# An antibody Fv at the surface of ParE

The target is the plasmid stabilization system protein ParE from Hyphomicrobiales, and the sequence used here may represent a single domain of it.

Target sequence: MRLRLTRTAARQLDHVLADIARHNPSGADAVRRRIGACLELLLRHPYAGQTTDRRGIRRIVVSPYPYIMTYRVGADEVIVRTIRHTARRPGA

The site spans the N-terminal strand, the helix that follows it, part of a second helix and an acidic position on a later strand. It is rich in arginine, with leucines providing nonpolar surface among the charges. The binder is an antibody Fv made of a heavy chain (HC) and a light chain (LC).

Starting sequences: VH: QVQLVQSGAEVKKPGASVKVSCKASGYIFTNYSMHWVRQAPGQGLEWMGYIDLRNGKTKYNEKFKGKATMTSDTSASTAYMELSSLRSDDTAVYYCARVPQYGYGMDYWGQGTTVTVSS VL: DIVMTQSPSTLSASVGDRVTITCKASQSIKNYLAWYQQKPGKAPKLLISDASDLDSGVPSRFSGSGSGTEFTLTISSLQPDDFATYFCQQTYSDPWTFGQGTKLEIK

Backbone model:
Amino acid sequence: MRLRLTRTAARQLDHVLADIARHNPSGADAVRRRIGACLELLLRHPYAGQTTDRRGIRRIVVSPYPYIMTYRVGADEVIVRTIRHTARRPGA
Amino acid sequence: QVQLVQSGAEVKKPGASVKVSCKASGYIFTNYSMHWVRQAPGQGLEWMGYIDLRNGKTKYNEKFKGKATMTSDTSASTAYMELSSLRSDDTAVYYCARVPQYGYGMDYWGQGTTVTVSS
Amino acid sequence: DIVMTQSPSTLSASVGDRVTITCKASQSIKNYLAWYQQKPGKAPKLLISDASDLDSGVPSRFSGSGSGTEFTLTISSLQPDDFATYFCQQTYSDPWTFGQGTKLEIK
């Protein structure tokens, strides 16, 4: 089983970490390590993420941080498609 | 902007060593691996191996084990490749190129460092 | 080691031509194939990764296709800036290996 980031996901990862690092370099490192741990989890348990309304697309929260990864499971690979900040929830 | 700036050209005698540097800027250095590729005069490209810039782990093409040593200095955002026991057939241009973690393309390359080995 | 074989070794073409370069792998590499452009005295430049994914800033006249053992790079309408040497590379198995190159020359 292999894991691959799309070029979009790789760019988003760089952006996320750079944004944090501007004011909190140790926080950026902590988020990076947590993302790495989530990626390793997906290699062992590719179906651990929640299904979405998009066919074949799953999501996983980078707990405890406010980031979500979306991904697809292929035959012998996991393809991470996006890495984004969680949407702000309305006061509901 | 992403840049990889390599050290300047080197002229060496057989038996000497050389250490090529590759200084990165414009991105988070430790989110990538640094690969090294050589190109002998008039020849194609040959993958030498990489260093994972987060943890310092290396993987060498067996052809270059014992010839090449790849290291890094994360505080200086710089990768290094040392070539030992130089021979005339080590004459080549040596490139560094980054690869994203979990990516499979060398998306930015250094300008190359010409190493000439002559007696 | 996985051997990557390009054809042709040299290709002569005119501005506006459609050109195709072929790359064959000695065993399946799925879609773990990159294409690079190199001009004399310059470092290679990534054009395509994962067989068909165009790198940012690469003109849309470049396209890649194929999987398994056979891959193609296509330039739909050749421009003066496209005269260069092109390399394929497999990224499936260590050691990563390049094709021998295809030199695209002005006719």

Numbering runs sequentially along each chain rather than following an antibody scheme. Binder residues carry the label HC or LC, and all others belong to the target. Every structure and binding outcome described here comes from computation rather than experiment. Each variant is made from the running best, initially the starting design, and is compared with it.

Variant 1. Combining HC Y102F, LC N31G and LC Y32F is predicted to strongly disfavor binding. In the starting design, HC Tyr102 in CDR-H3 lies against Leu3, Leu5 and Leu39 and shares a main-chain hydrogen bond with Leu5. In CDR-L1, LC Asn31 hydrogen-bonds to Arg4, while LC Tyr32 rests on Arg2 and hydrogen-bonds to Glu77. The mutations strip away two hydroxyls and an amide, and the variant cannot be placed reliably on the target. Lost polar contacts are a plausible cause, though no single mutation can be blamed. The starting design stays.

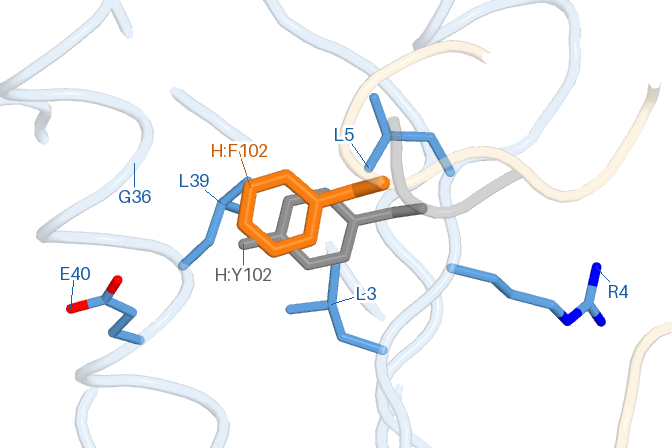
HC Y102F is shown with the old side chain in gray, the new one in orange and target residues, including Leu3, Leu5 and Leu39, in blue. Each close-up shows one of several predicted models, with close polar atoms joined by dashes; only those that persist from model to model count as bonds in the text.

Variant 2. Following HC N31F, the modelled complex is about equally stable. HC Asn31 in CDR-H1 only grazes Asp14, Leu17 and Arg32, whereas the phenyl ring settles against Leu13 and Arg32. The added nonpolar contact brings no evident benefit, and the mutation is not kept.

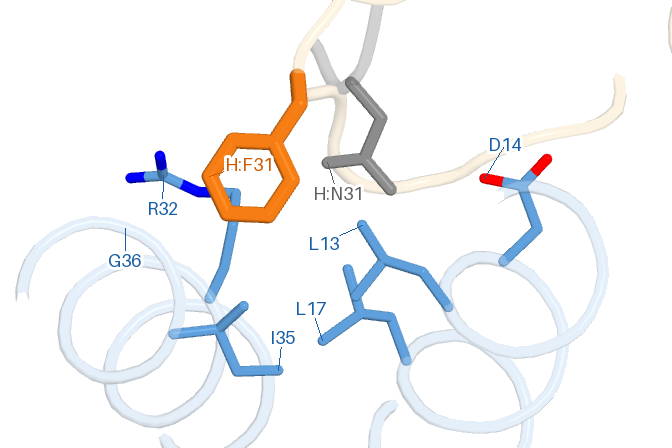
HC N31F is shown with target Leu13, Asp14, Leu17 and Arg32.

Variant 3. The predicted outcome for LC N31D, relative to the running best, is a large gain. A carboxylate replaces an amide of nearly the same shape, turning the hydrogen bond with Arg4 into a salt bridge. That pairing appears to outweigh the nearby negative charge of Glu77. Elsewhere, LC Asp53 comes to lie against Arg7 and hydrogen-bonds to its backbone, while LC Lys30 loses a salt bridge with Asp76. This variant becomes the running best.

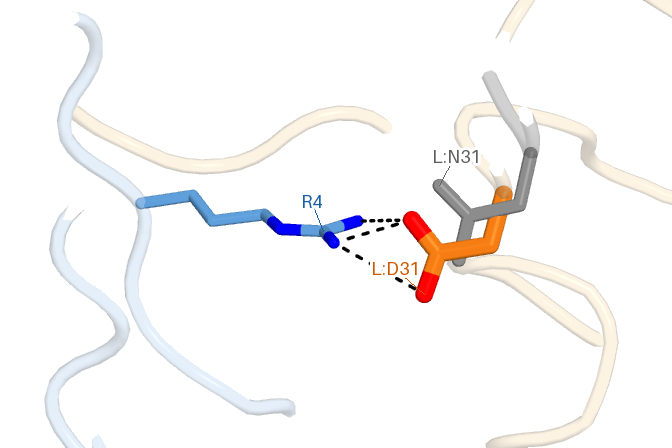
LC N31D is shown with target Arg4.

Variant 4. For HC Y104Q, the computed binding verdict is neutral. Glutamine leans on Arg4 from CDR-H3 as tyrosine does, suggesting that this contact does not require an aromatic ring. LC Ser49 gains packing against Arg7, and LC Asp50 loses its packing against Arg4. The tyrosine is retained.

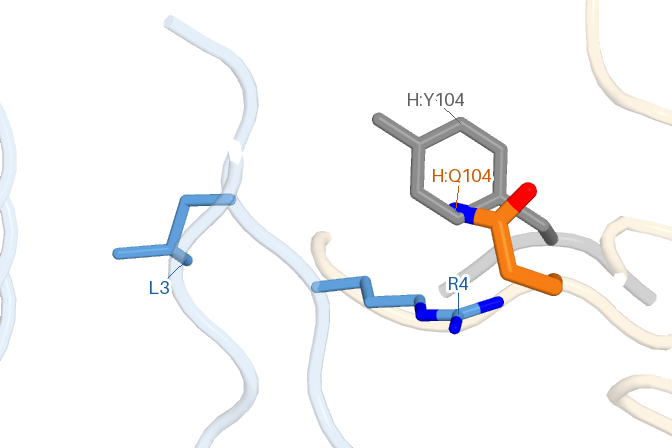
HC Y104Q is shown with target Leu3 and Arg4.

Variant 5. With HC N31T, HC R54Y and HC G103A, predicted affinity shows no real departure from the running best. HC Thr31 stays at the fringe of the site, like the asparagine it replaces. In CDR-H2, HC Tyr54 keeps the contact with Arg32 while removing a positive charge from beside it. HC Ala103 brushes Leu5 and Arg7, where glycine has no lasting contact. The set is not carried forward.

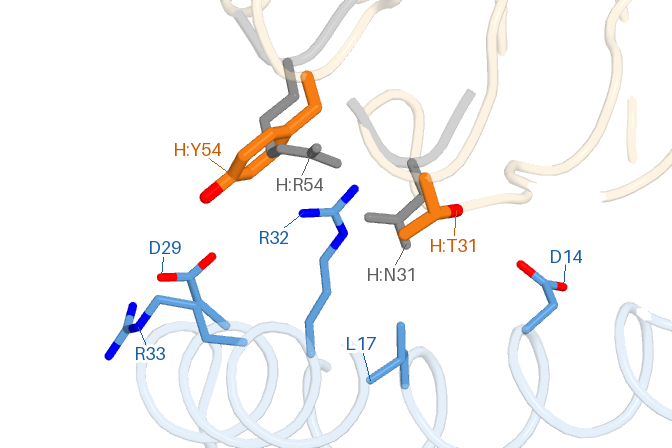
HC R54Y and HC N31T are shown with target Asp14, Leu17, Asp29 and Arg32.

Variant 6. HC R54Y alone has an essentially neutral influence on predicted binding. Tyrosine again takes the place of arginine against Arg32, and both HC Asn31 and HC Gln101 gain hydrogen bonds to that residue. Relieving a like-charge approach might be expected to help, so the contacts do not explain the flat result. The running best is unchanged.

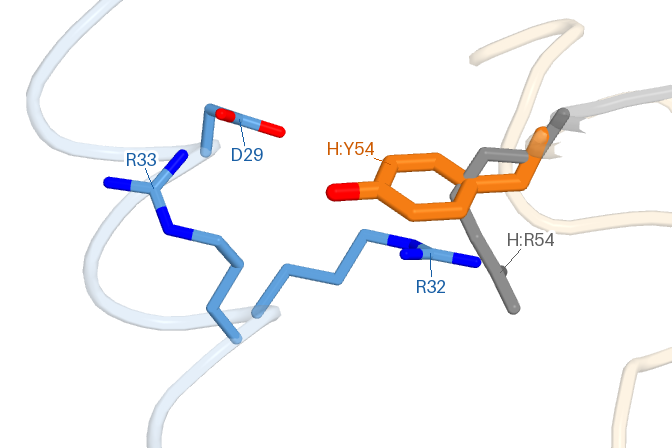
HC R54Y is shown with target Asp29, Arg32 and Arg33.

Variant 7. Following HC I28N, LC Y32H and LC S49N, the complex is predicted to be far less stable. Beforehand, HC Ile28 in CDR-H1 meets Leu17, and LC Tyr32 lies against Arg2 and Arg4 while hydrogen-bonding to Glu77. The framework residue LC Ser49 just reaches Arg7. The variant yields no dependable binding geometry. A polar amide facing leucine and a shorter ring facing Glu77 could each be costly, but the mutations are not tested separately, and none is kept.

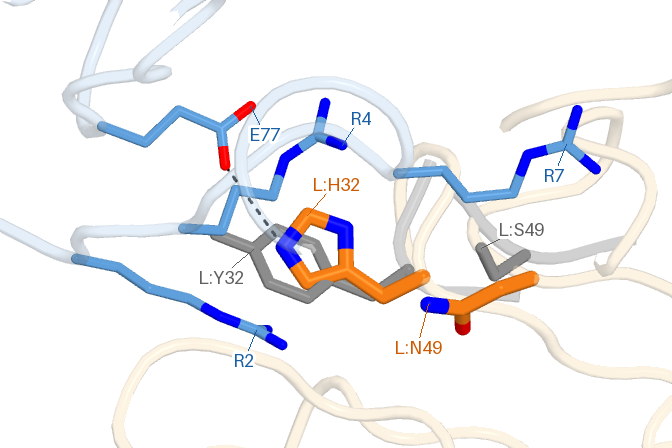
LC Y32H and LC S49N are shown with target Arg2, Arg4, Arg7 and Glu77.

Variant 8. The computed outcome for HC D52N, HC M106F and LC K30R is a large loss against the running best. LC Lys30 hydrogen-bonds to the backbone of Ala75, whereas arginine forms a salt bridge with Glu77. The hydrogen bond from LC Asp53 to the Arg7 backbone disappears. Neither HC position holds a contact with the target before or after. A bulkier residue at HC 106 might disturb the support of CDR-H3, but the contacts leave the size of the loss unexplained. The variant is set aside.

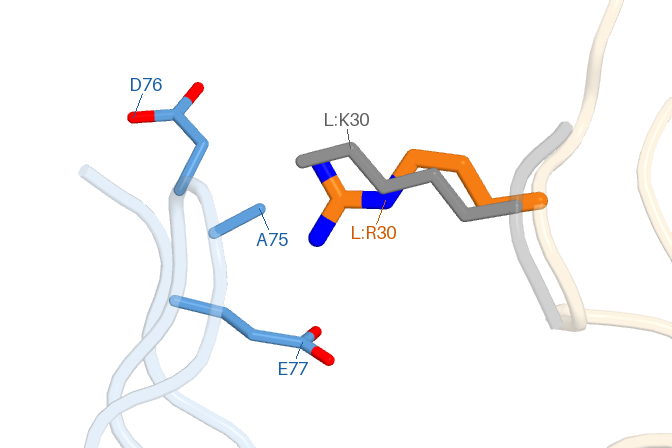
LC K30R is shown with target Ala75, Asp76 and Glu77.

Variant 9. For HC Y102F, HC Y104L and LC D53G, the predicted verdict is unfavorable. HC Phe102 preserves the leucine contacts and the main-chain bond to Leu5, and HC Leu104 still rests on Arg4. Glycine at LC 53 in CDR-L2, however, gives up both the packing and the hydrogen bond with Arg7, and LC Asp50 loses its packing against Arg4. These losses may account for the decline, although a cost from either HC mutation cannot be excluded. The running best stands.

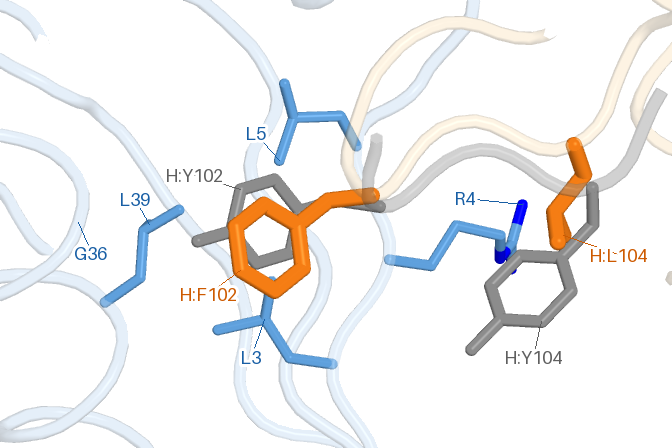
HC Y102F and HC Y104L are shown with target Leu3, Arg4, Leu5 and Leu39.

Variant 10. With LC D50H, predicted affinity declines steeply from the running best. Histidine at this CDR-L2 position still touches Arg4 and hydrogen-bonds to it, but the salt bridge is gone. HC Asp107 also loses its salt bridge with Arg7, while LC Lys30 regains one with Asp76. A largely neutral ring seems a poor substitute for a carboxylate beside Arg4, and the aspartate stays.

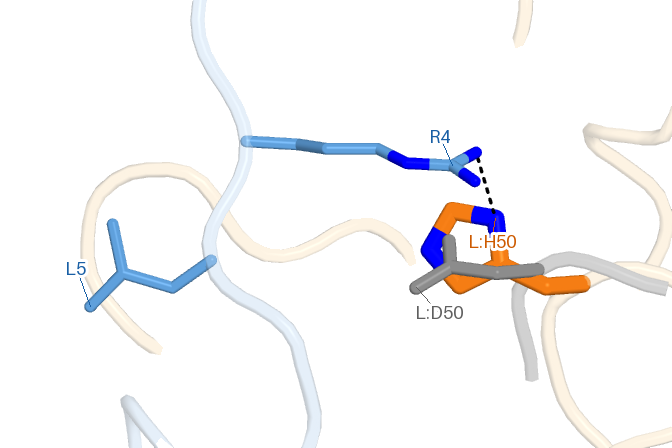
LC D50H is shown with target Arg4 and Leu5.

Variant 11. HC Y32R, within CDR-H1, is predicted to strongly disfavor binding. HC Tyr32 hydrogen-bonds to Asp14, so arginine might seem a natural partner for that acid. Instead, the Fv adopts a different pose, in which HC Arg32 forms a salt bridge with Asp53 of the target. The shift suggests that the tyrosine helps to seat the Fv in its original orientation. The mutation is not kept.

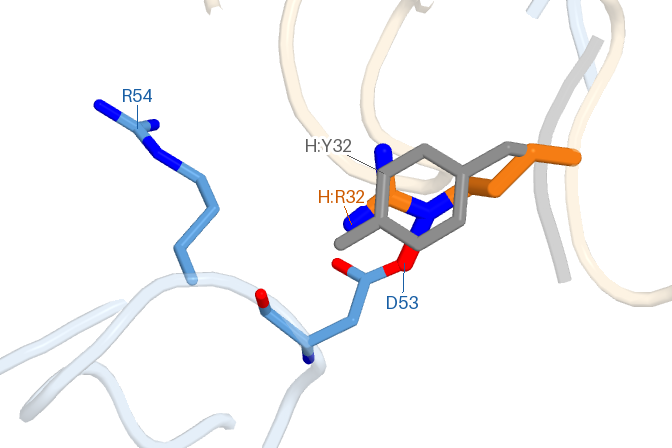
HC Y32R is shown with target Asp53 and Arg54, with the old binder superimposed on the new pose.

Variant 12. Following HC Y102S, the modelled complex is far less stable. Serine is too small and polar to replace a ring lying across Leu3, Leu5 and Leu39, and no well-defined complex emerges. Since phenylalanine maintains those contacts in variant 9, the ring probably matters more than the hydroxyl. HC Tyr102 is retained.

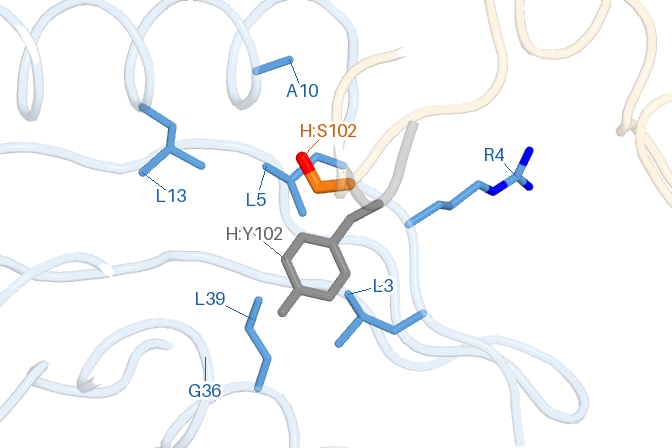
HC Y102S is shown with target Leu3, Leu5 and Leu39, with the variant superimposed on the earlier design's pose.

Variant 13. The predicted outcome for HC G103A with LC K30S is a gain over the running best. The new methyl group in CDR-H3 lightly touches Leu5 and Arg7, while LC Ser30 gives up the lysine's hydrogen bond to Ala75 and finds no regular partner. These contacts do not readily explain the gain. Alanine may stiffen the loop, and removing a lysine may suit an arginine-rich site. However, HC G103A also appears in the neutral variant 5, and neither mutation is tested alone. Both are carried forward.

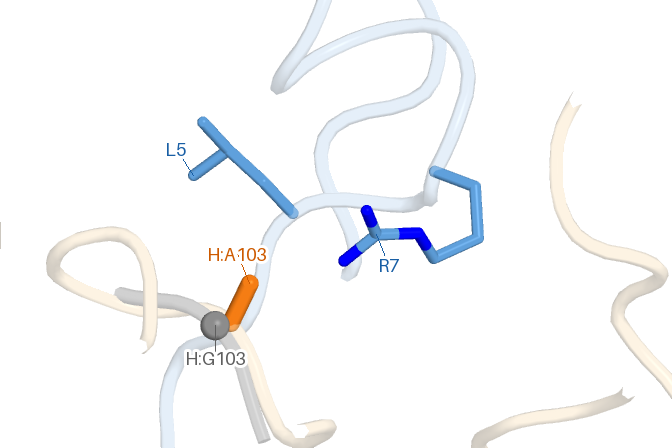
HC G103A is shown with target Leu5 and Arg7.

Variant 14. For HC D52N, HC G105F and LC D94Y, the computed binding verdict is favorable. HC Gly105 in CDR-H3 scarcely reaches Arg7, whereas phenylalanine lays a broad face against Thr6 and Arg7. LC Asp55 gains a salt bridge with Arg11, although LC Asp53 lets go of Arg7 and LC Tyr32 no longer rests on Arg2. HC 52 and LC 94 remain without persistent target contacts. The new ring is the most visible change, but the credit belongs to the set, which enters the running best.

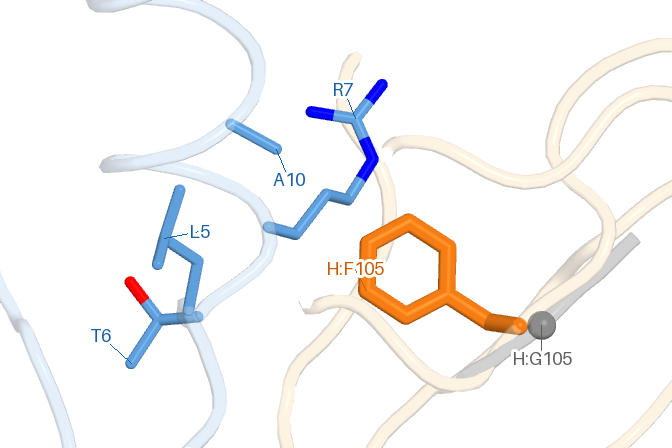
HC G105F is shown with target Leu5, Thr6, Arg7 and Ala10.

Variant 15. With HC N31D, HC F105Y and LC D31W, predicted affinity falls far below that of the running best. HC Asp31 turns a glancing contact with Arg32 into a salt bridge, and HC Tyr105 keeps Arg7 but loses Thr6. LC Trp31 forfeits the salt bridge with Arg4 and only skims that residue and Glu77. Packing of HC Tyr32 on Asp14 and of HC Pro100 on Ala10 is also lost. Variant 3 makes the missing carboxylate at LC 31 a likely contributor, though its share is not isolated here. The set is dropped.

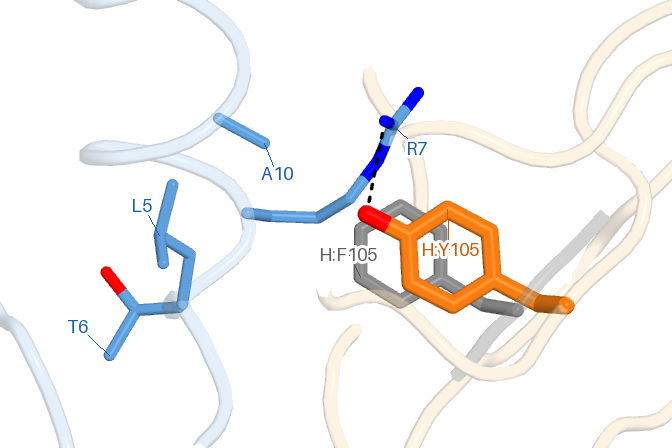
HC F105Y is shown with target Leu5, Thr6, Arg7 and Ala10.

Variant 16. LC D50T is predicted to disfavor binding. The salt bridge with Arg4 gives way to a marginal contact from a short, uncharged side chain. Together with the histidine of variant 10, this points to a preference for negative charge at LC 50. The aspartate is retained.

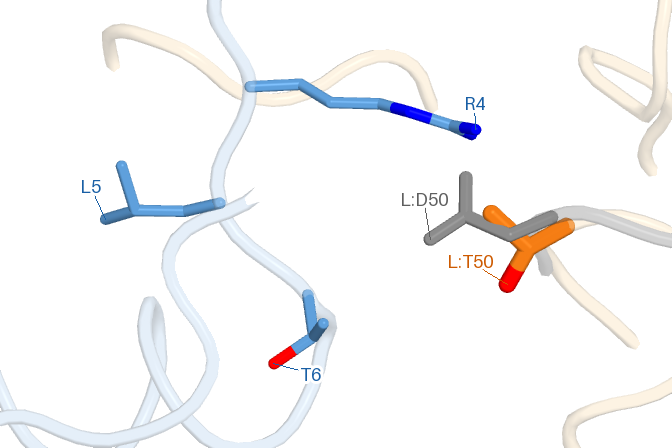
LC D50T is shown with target Arg4, Leu5 and Thr6.

The best design overall is variant 14, which carries HC D52N, HC G103A, HC G105F, LC K30S, LC N31D and LC D94Y. It is predicted to bind far better than the starting design, and its interface is modelled with confidence.

Final sequences: VH: QVQLVQSGAEVKKPGASVKVSCKASGYIFTNYSMHWVRQAPGQGLEWMGYINLRNGKTKYNEKFKGKATMTSDTSASTAYMELSSLRSDDTAVYYCARVPQYAYFMDYWGQGTTVTVSS VL: DIVMTQSPSTLSASVGDRVTITCKASQSISDYLAWYQQKPGKAPKLLISDASDLDSGVPSRFSGSGSGTEFTLTISSLQPDDFATYFCQQTYSYPWTFGQGTKLEIK

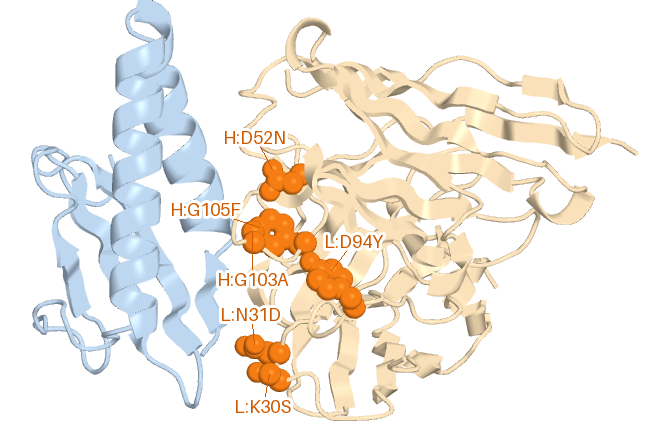
The final complex is shown with the target in pale blue, the binder in pale orange and the side chains that differ from the start as orange spheres.

The predictions favor a binder that meets the arginines near the N-terminus of ParE with carboxylates. Arg4 is the clearest case, since single mutations support aspartate at both LC 31 and LC 50. LC Asp55 pairs similarly with Arg7 and Arg11, although that position is never varied. The nonpolar part of the site favors an aromatic ring at HC 102, covering Leu3, Leu5 and Leu39 while the main chain bonds to Leu5. Tyrosine is also favored at HC 32, facing Asp14.

Support for HC Phe105 against Thr6 and Arg7, HC Ile28 against Leu17, LC Tyr32 beside Arg4 and Glu77, and the pairing of HC Ala103 with LC Ser30 comes only from combined mutations. HC 31, HC 54 and HC 104 each accept a quite different side chain with little predicted effect. The predictions argue against removing either acid beside Arg4, reducing HC 102 to a small polar residue, or placing arginine at HC 32. They also caution against judging a design by one new salt bridge, which can accompany a large loss when other contacts give way.